Design review of a minibinder against a Bacteroidales DUF551 protein

An isoleucine near the target's C-terminus lies against two helices of the starting binder, in a hydrophobic patch bordered by acidic side chains. The target is a DUF551 domain-containing protein from Bacteroidales, and the binder is an 87-residue helical minibinder. All structures and binding effects described here are computed predictions, not experimental results.

Target sequence: MKQTIKEAAREAIHKHYNCNGTYPCSEREYCEHCNGHNTAFDCCECGADEFKEGFIAGANWHINSVWHKTKDEVPQAHGEYENEHYPQIPCLVYGKLSTGTGYGVRYWNVTEQCWDDEECDDYECSKDAIEEWAYLDDLILTE

Starting binder sequence: SESSEEDIEKQIAIIRLLVELLEKQAKRNPERTAPRLESLIEIIKQLLAVVEASGNEEAAEILTELLKAAEELYEEVVAEIEAEKNN

Computed backbone of the complex, before any changes:
């Protein structure tokens, strides 16, 4: 599975603050972010500002990493959709929509190899109308 | 910083689309939708806490509205699932 938002936030904190999150932290005599040693979220003396920056960076990394380019691949039936006779995969998409270029909701129709509309009841557009897409579950999965 | 505000706006836009998607999925498959709403609600709560700590009142209002919408939808979905089990 891809990372959860919490896992991504923890990784971002480690990356941005050069902190491995291990206690006792024998690798450092001093850490400017905790004035000593740090465990994840509870021990940092720098408090909410550093947590905020790490969480936002982690959330943005996760959101950006789950998008796929339609030119490289299309959605595939996965998990519970693998056993469906007519899989329609819920996705967030970016591309040329009926309301203009932007983000929207579309269902990838695996059988017909096209995008069905946001109500999942009719053809909406061809494969190439959508530039990027992400699985619903990859955007919100916590495990 | 300035990039942090732009990132929050992107996160809010995506959360809004996820709420809309789950509203539609709730009609077709409440059982699949319930755990997805649990996850989204936790995400919204975490981001709201960060935004409130930073003093971004506009983002906090939007996230509060999205949280309320998601929680109300979750209650409806759970009630529907429970009604089906009792029948």

That isoleucine is target I140. The binder's first helix runs from target I56, N60 and I63 across L92 and V105 to the loop containing E118 and E119. Its second helix reaches from target E80, E84 and D137, past I140, to F55. Each variant is compared with the incumbent, the best design so far. Swaps always name binder residues, and the partners they touch belong to the target.

The first variant is L18I, in the first helix, where leucine rests against target L92, L139 and I140. The swap is predicted to be advantageous and is carried forward. Isoleucine keeps L92 and I140 and trades L139 for L136, so its branched shape may suit this patch better. Binder R28 also gains a hydrogen bond to the backbone of target C120.

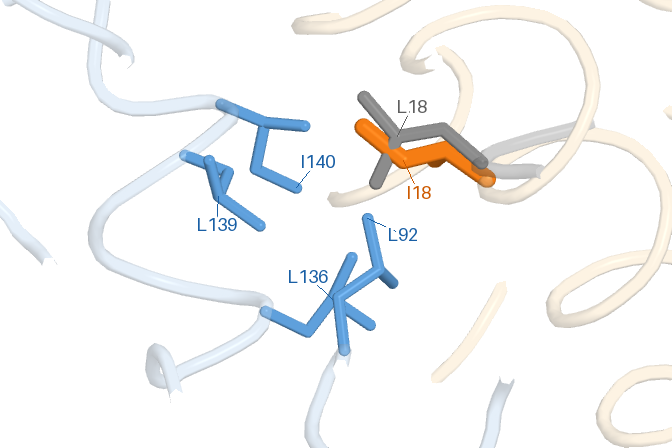
L18I beside target L92, L136, L139 and I140, with the old side chain gray, the new one orange and target residues blue. Throughout, dashed lines are the polar contacts of just the one model drawn; the description keeps to bonds found in a majority of the models.

Next come S39P and A53R in the second helix, with N56Q in a loop. Of the old residues, only S39 has a steady partner, target I140. This variant outperforms the incumbent in silico, and all three swaps stay. Proline offers I140 a nonpolar ring, R53 grazes target A48, and Q56 makes no lasting contact. The ring is a plausible contributor, but no swap is isolated.

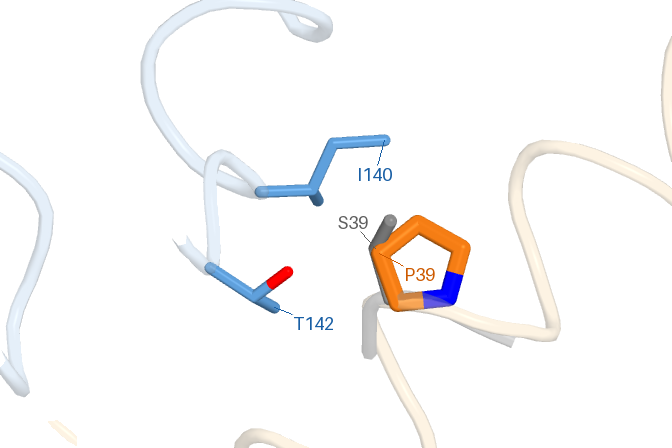
S39P with target I140 and T142.

D7V replaces a first-helix aspartate that lies against target I56 and N60. The variant is a poorer predicted binder. Valine touches the same two residues, while binder I43 loses target T142. These contacts do not clearly explain the decline.

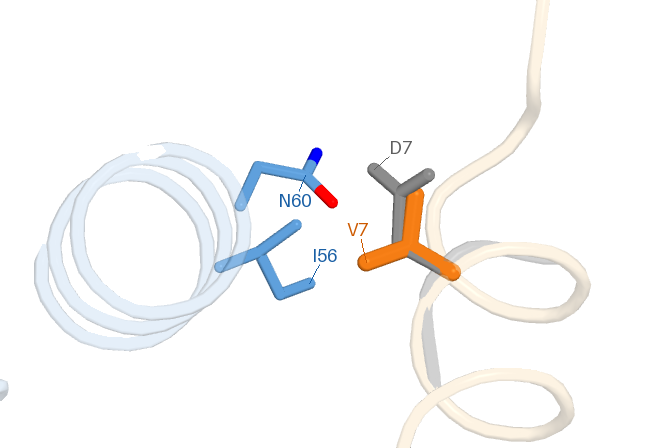
D7V with target I56 and N60.

R36Q changes a second-helix arginine that forms salt bridges with target E80 and D137, hydrogen-bonds to Y81 and leans on I140. It is predicted to be severely damaging. Glutamine keeps I140 and a hydrogen bond to D137, but both salt bridges vanish, as does the one between binder R32 and target E84. This acidic cluster probably needs the arginine's charge and reach.

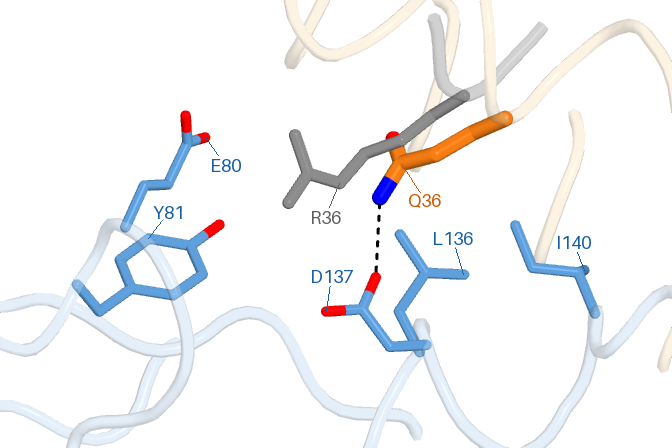
R36Q with target E80, Y81, L136, D137 and I140.

Another variant combines S1Y, K10E, I18Y and I43V. Binder S1 has no steady partner, K10 hydrogen-bonds to target N64, I18 sits among L92, L136, L139 and I140, and I43 touches I5, I140 and T142. The combination underperforms badly in silico and yields no reliable pose. Tyrosine may be too large for the hydrophobic patch, though the other swaps could share the blame.

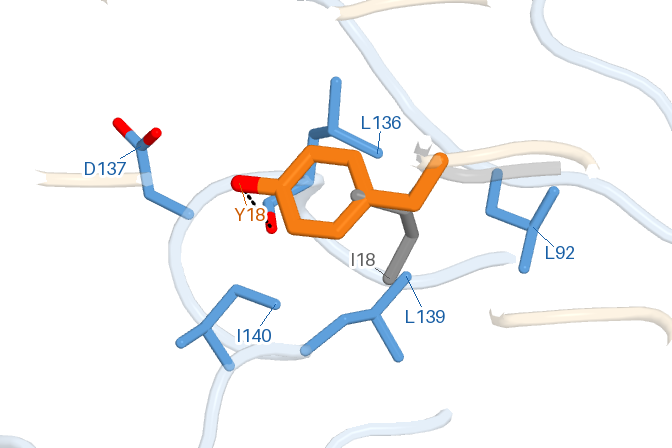
I18Y with target L92, L136, D137, L139 and I140.

Q25Y, R28L, R36N and V50S are tried together. Binder Q25 skims target Y107, R28 touches C120, R36 engages E80 and D137, and V50 covers F55 and I56. Predicted binding is far weaker, and the model cannot place the binder with confidence. Losing the charge at position 36 is a likely factor, given R36Q.

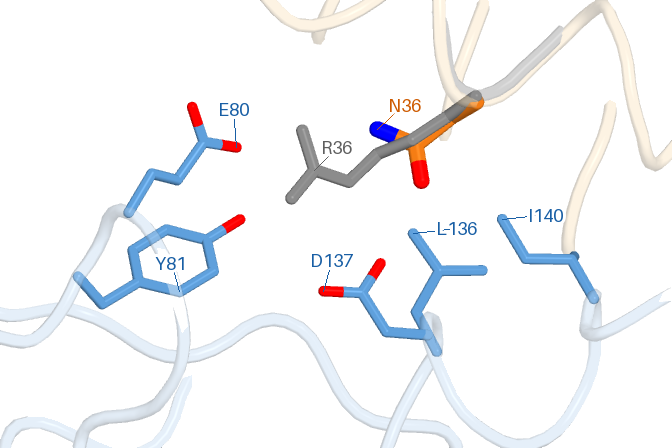
R36N, overlaid on the earlier design's pose, with target E80, Y81, L136, D137 and I140.

R28F alone alters the first-helix arginine lying against target C120. It is predicted to be highly damaging. The ring keeps C120 and adds Y107, while binder I43 loses target T142. The contacts offer little explanation for so large a drop.

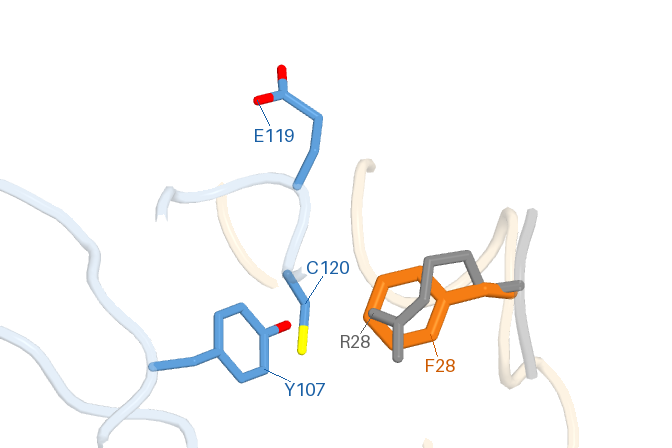
R28F with target Y107, E119 and C120.

The next variant carries Q11T, R32F, E42S and I43M. Binder Q11 touches target I63, R32 pairs with E80 and E84 and rests on Y81, E42 meets T142, and I43 contacts I5, I140 and T142. The result is a much poorer predicted binder. T11 keeps I63, but F32 turns to P90 and L136, S42 has no steady partner, and M43 only brushes I5 and L139. Lost salt bridges and looser packing probably both matter.

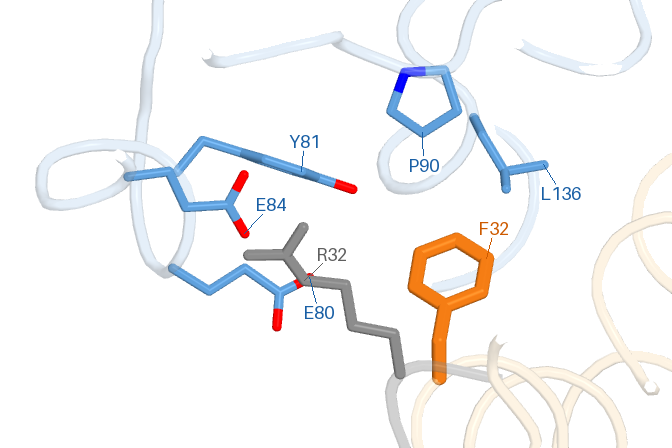
R32F with target E80, Y81, E84, P90 and L136.

D7F, R28P and E42M replace residues that touch target I56 and N60, C120, and T142, respectively. This variant is predicted to bind far more weakly, with no trustworthy pose. Proline could disrupt the first helix and phenylalanine could crowd the target's helix, but their effects cannot be separated.

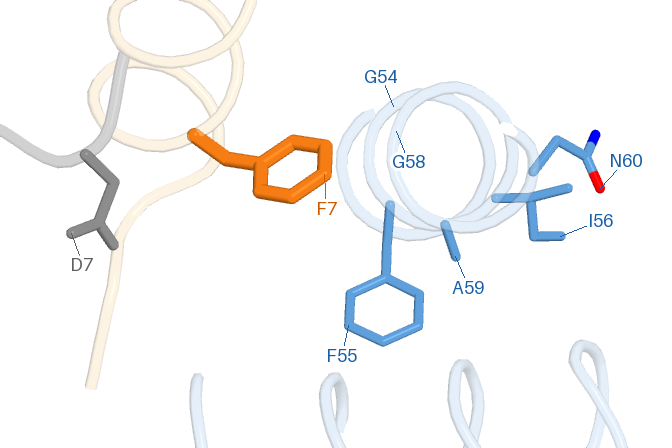
D7F with target G54, F55, I56, G58, A59 and N60.

Q11T and I43M return with S4L. Binder S4 rests on target I56, Q11 on I63, and I43 on I5, I140 and T142. The set underperforms by a wide margin in silico. L4 keeps I56, while T11 just reaches N60 and M43 just reaches L139. Methionine has now twice failed to reproduce the isoleucine's packing, which makes it a suspect.

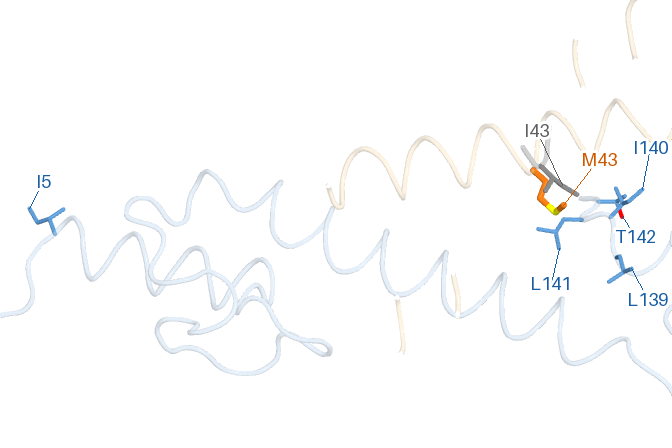
I43M with target I5, L139, I140, L141 and T142.

D7V and Q11T are then combined with L47Y and V50G in the second helix. Binder D7 touches target I56 and N60, Q11 touches I63, L47 grazes F55, and V50 lies on F55 and I56. The variant is predicted to bind more tightly and becomes the incumbent, with all four swaps retained.

Y47 packs against target I5, F55, A59 and H62 and hydrogen-bonds to H62. V7 adds A59, T11 keeps I63, and G50 only skims F51 and F55. The tyrosine plausibly fills underused space, perhaps with room made by the glycine, although no single swap can be credited. D7V was unfavorable alone, so it is either offset here or better suited to its new neighbors.

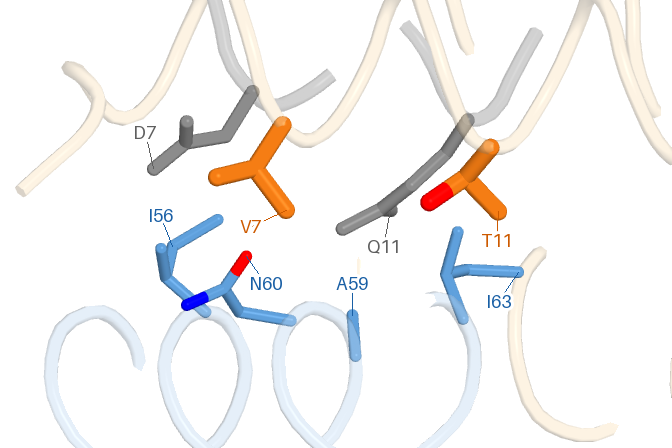
D7V and Q11T with target I56, A59, N60 and I63.

I14L, R28Q and R32K follow. Binder I14 sits among target I63, L92 and L139, R28 now hydrogen-bonds to Y107 and the E119 backbone, and R32 contacts E80, Y81 and E84. Together they are predicted to be severely damaging, and no dependable pose emerges. Hydrophobicity at 14 and charge at 32 are preserved, so exact side-chain shape may matter, though position 28 changes too.

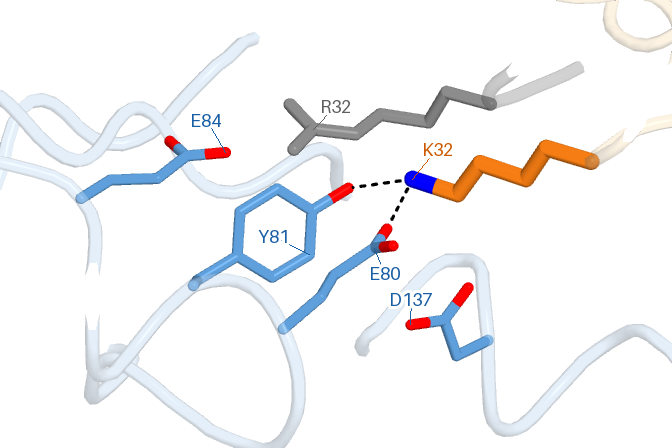
R32K with target E80, Y81, E84 and D137.

R28N by itself replaces the arginine bonded to target Y107 and the E119 backbone. It is predicted to be tolerated, with about the same performance, and the incumbent stays. Asparagine makes no steady contact, and binder K24 loses its salt bridge to target E119. These peripheral interactions seem to contribute little in this design.

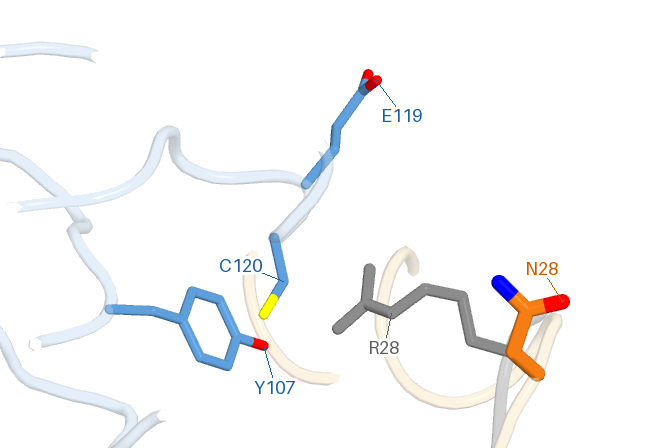
R28N with target Y107, E119 and C120.

In the variant with E2P, L21F and S54L, the old binder residues are E2, which grazes target N60 and N64, L21, which packs against P90, V105 and L136, and S54, which touches K52. Predicted binding is essentially unchanged, so the swaps are not kept. P2 has no steady partner, F21 adds Y107, and L54 adds F51 and F55. Binder L17 and I18 both lose target L92, however, which may cancel those gains.

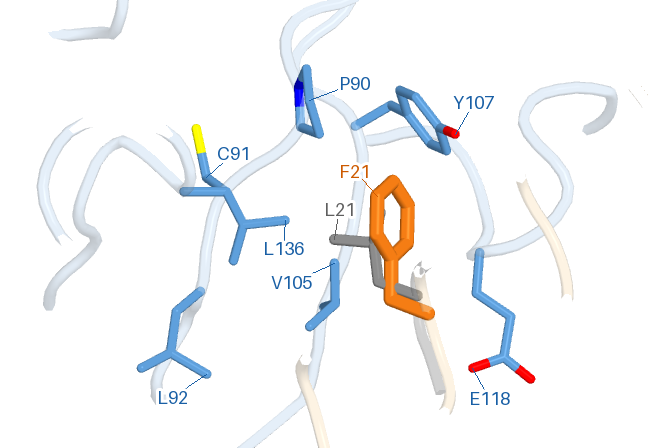
L21F with target P90, C91, L92, V105, Y107, E118 and L136.

S54G strips the side chain from the second-helix serine touching target K52. The variant is level with the incumbent in silico and does not displace it. Glycine remains faintly in touch with K52, and a few packing contacts elsewhere lapse. The serine appears to add little.

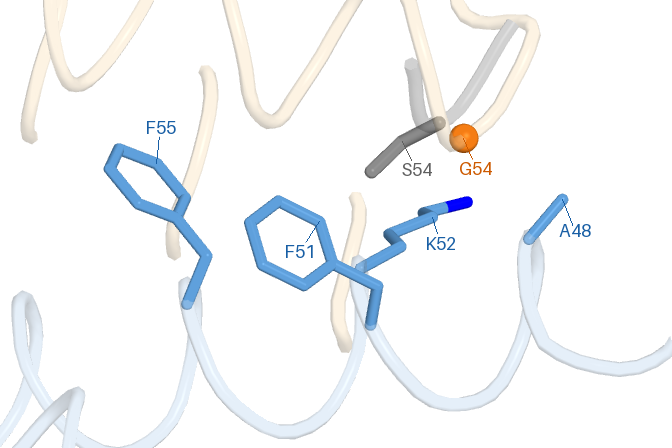
S54G with target A48, F51, K52 and F55.

R28W puts an indole in place of the arginine that hydrogen-bonds to target Y107 and the E119 backbone. The swap is predicted to be neutral, leaving the incumbent in place. Tryptophan lies against Y107 and C120, just as phenylalanine did in the earlier design. Their different outcomes may reflect the changed background and argue against a general rule about aromatics here.

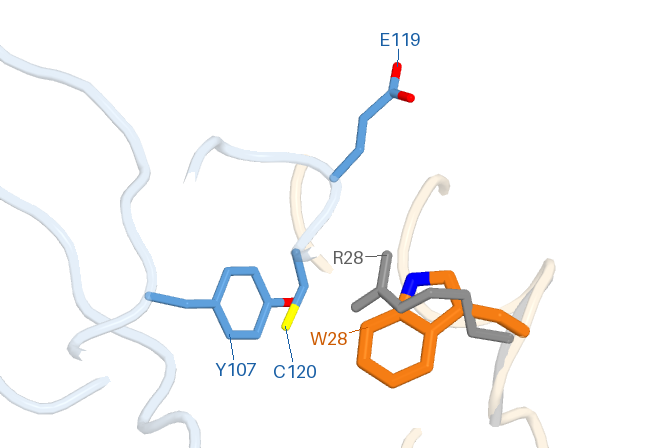
R28W with target Y107, E119 and C120.

L21F is next paired with E2V, R32Q and R53L. Binder L21 rests on target P90, V105 and L136, E2 grazes N60 and N64, R32 contacts E80, Y81 and E84, and R53 touches F51 and hydrogen-bonds to the C44 backbone. This variant is predicted to bind more weakly. F21 again adds Y107, L53 keeps only F51, and V2 and Q32 have no steady partners. Since L21F was part of a neutral set, the lost arginine interactions are the likelier cause.

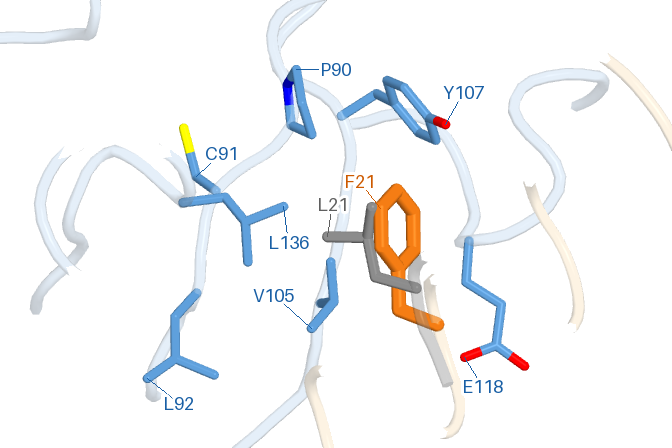
L21F with target P90, C91, L92, V105, Y107, E118 and L136.

E2Q, T11L, L22S and Y47M come together. Binder E2 lightly touches target N60 and N64, T11 meets I63, L22 skims L136, and Y47 spans I5, F55, A59 and H62. The variant is a far poorer predicted binder and has no convincing pose. Methionine can supply neither the ring nor the hydroxyl that bonds to H62, a plausible but unisolated cause.

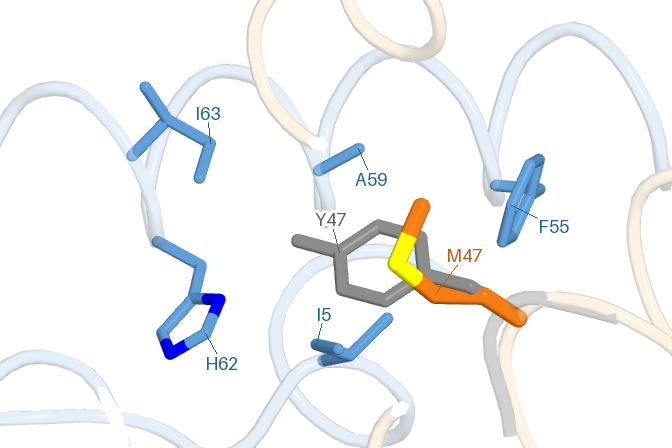
Y47M, overlaid on the earlier design's pose, with target I5, F55, A59, H62 and I63.

S4Y, K10G, L17Q and R32F replace binder S4 on target I56, K10 on I63 and N64, L17 on L92, Y103, G104 and V105, and R32 on E80, Y81 and E84. The combination greatly underperforms in silico, leaving the pose uncertain. It makes a hydrophobic contact polar, removes a charge and puts glycine in a helix, any of which could contribute.

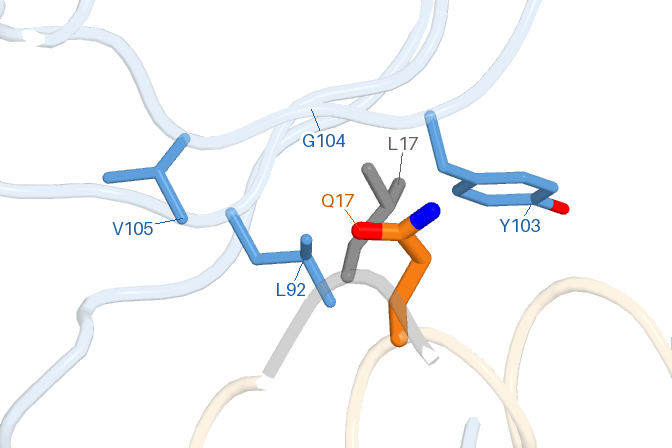
L17Q with target L92, Y103, G104 and V105.

The best design overall carries D7V, Q11T, L18I, S39P, L47Y, V50G, A53R and N56Q. It is a far better predicted binder than the start, and its interface is modelled with confidence.

Final binder sequence: SESSEEVIEKTIAIIRLIVELLEKQAKRNPERTAPRLEPLIEIIKQYLAGVERSGQEEAAEILTELLKAAEELYEEVVAEIEAEKNN

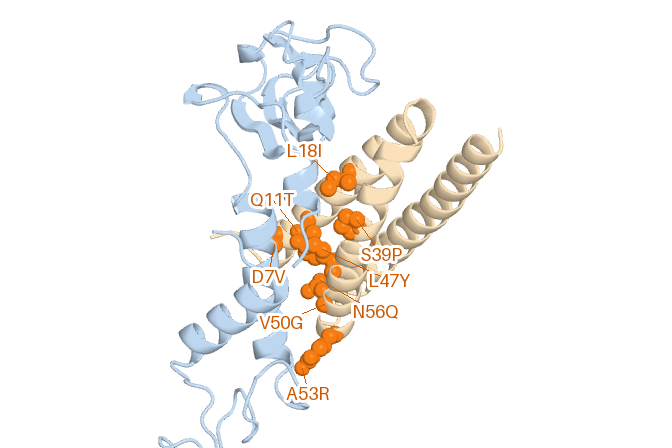
The final complex, with the target pale blue, the binder pale orange and side chains that differ from the start as orange spheres.

The predictions favor an aliphatic core, with binder I14, L17, I18 and L21 covering target L92, V105, L136, L139 and I140, and binder P39, L40 and I43 closing around I140. Only the preference for isoleucine over leucine at 18 is tested alone. Beside this core, they favor the combination of Y47, G50, V7 and T11 against the target helix bearing F55, A59, H62 and I63, with the tyrosine hydrogen-bonded to H62.

At the acidic cluster of target E80, E84 and D137, the predictions favor arginines at binder 32 and 36. The evidence is direct for R36, while every variant replacing R32 fares worse but carries other swaps too. Binder 54 is permissive, and 28 accepts asparagine or tryptophan in the final background despite the earlier result with phenylalanine. The changes to avoid are loss of either arginine at the acidic cluster and, on weaker evidence from combined swaps, tyrosine at 18, glutamine at 17 and methionine at 43 or 47.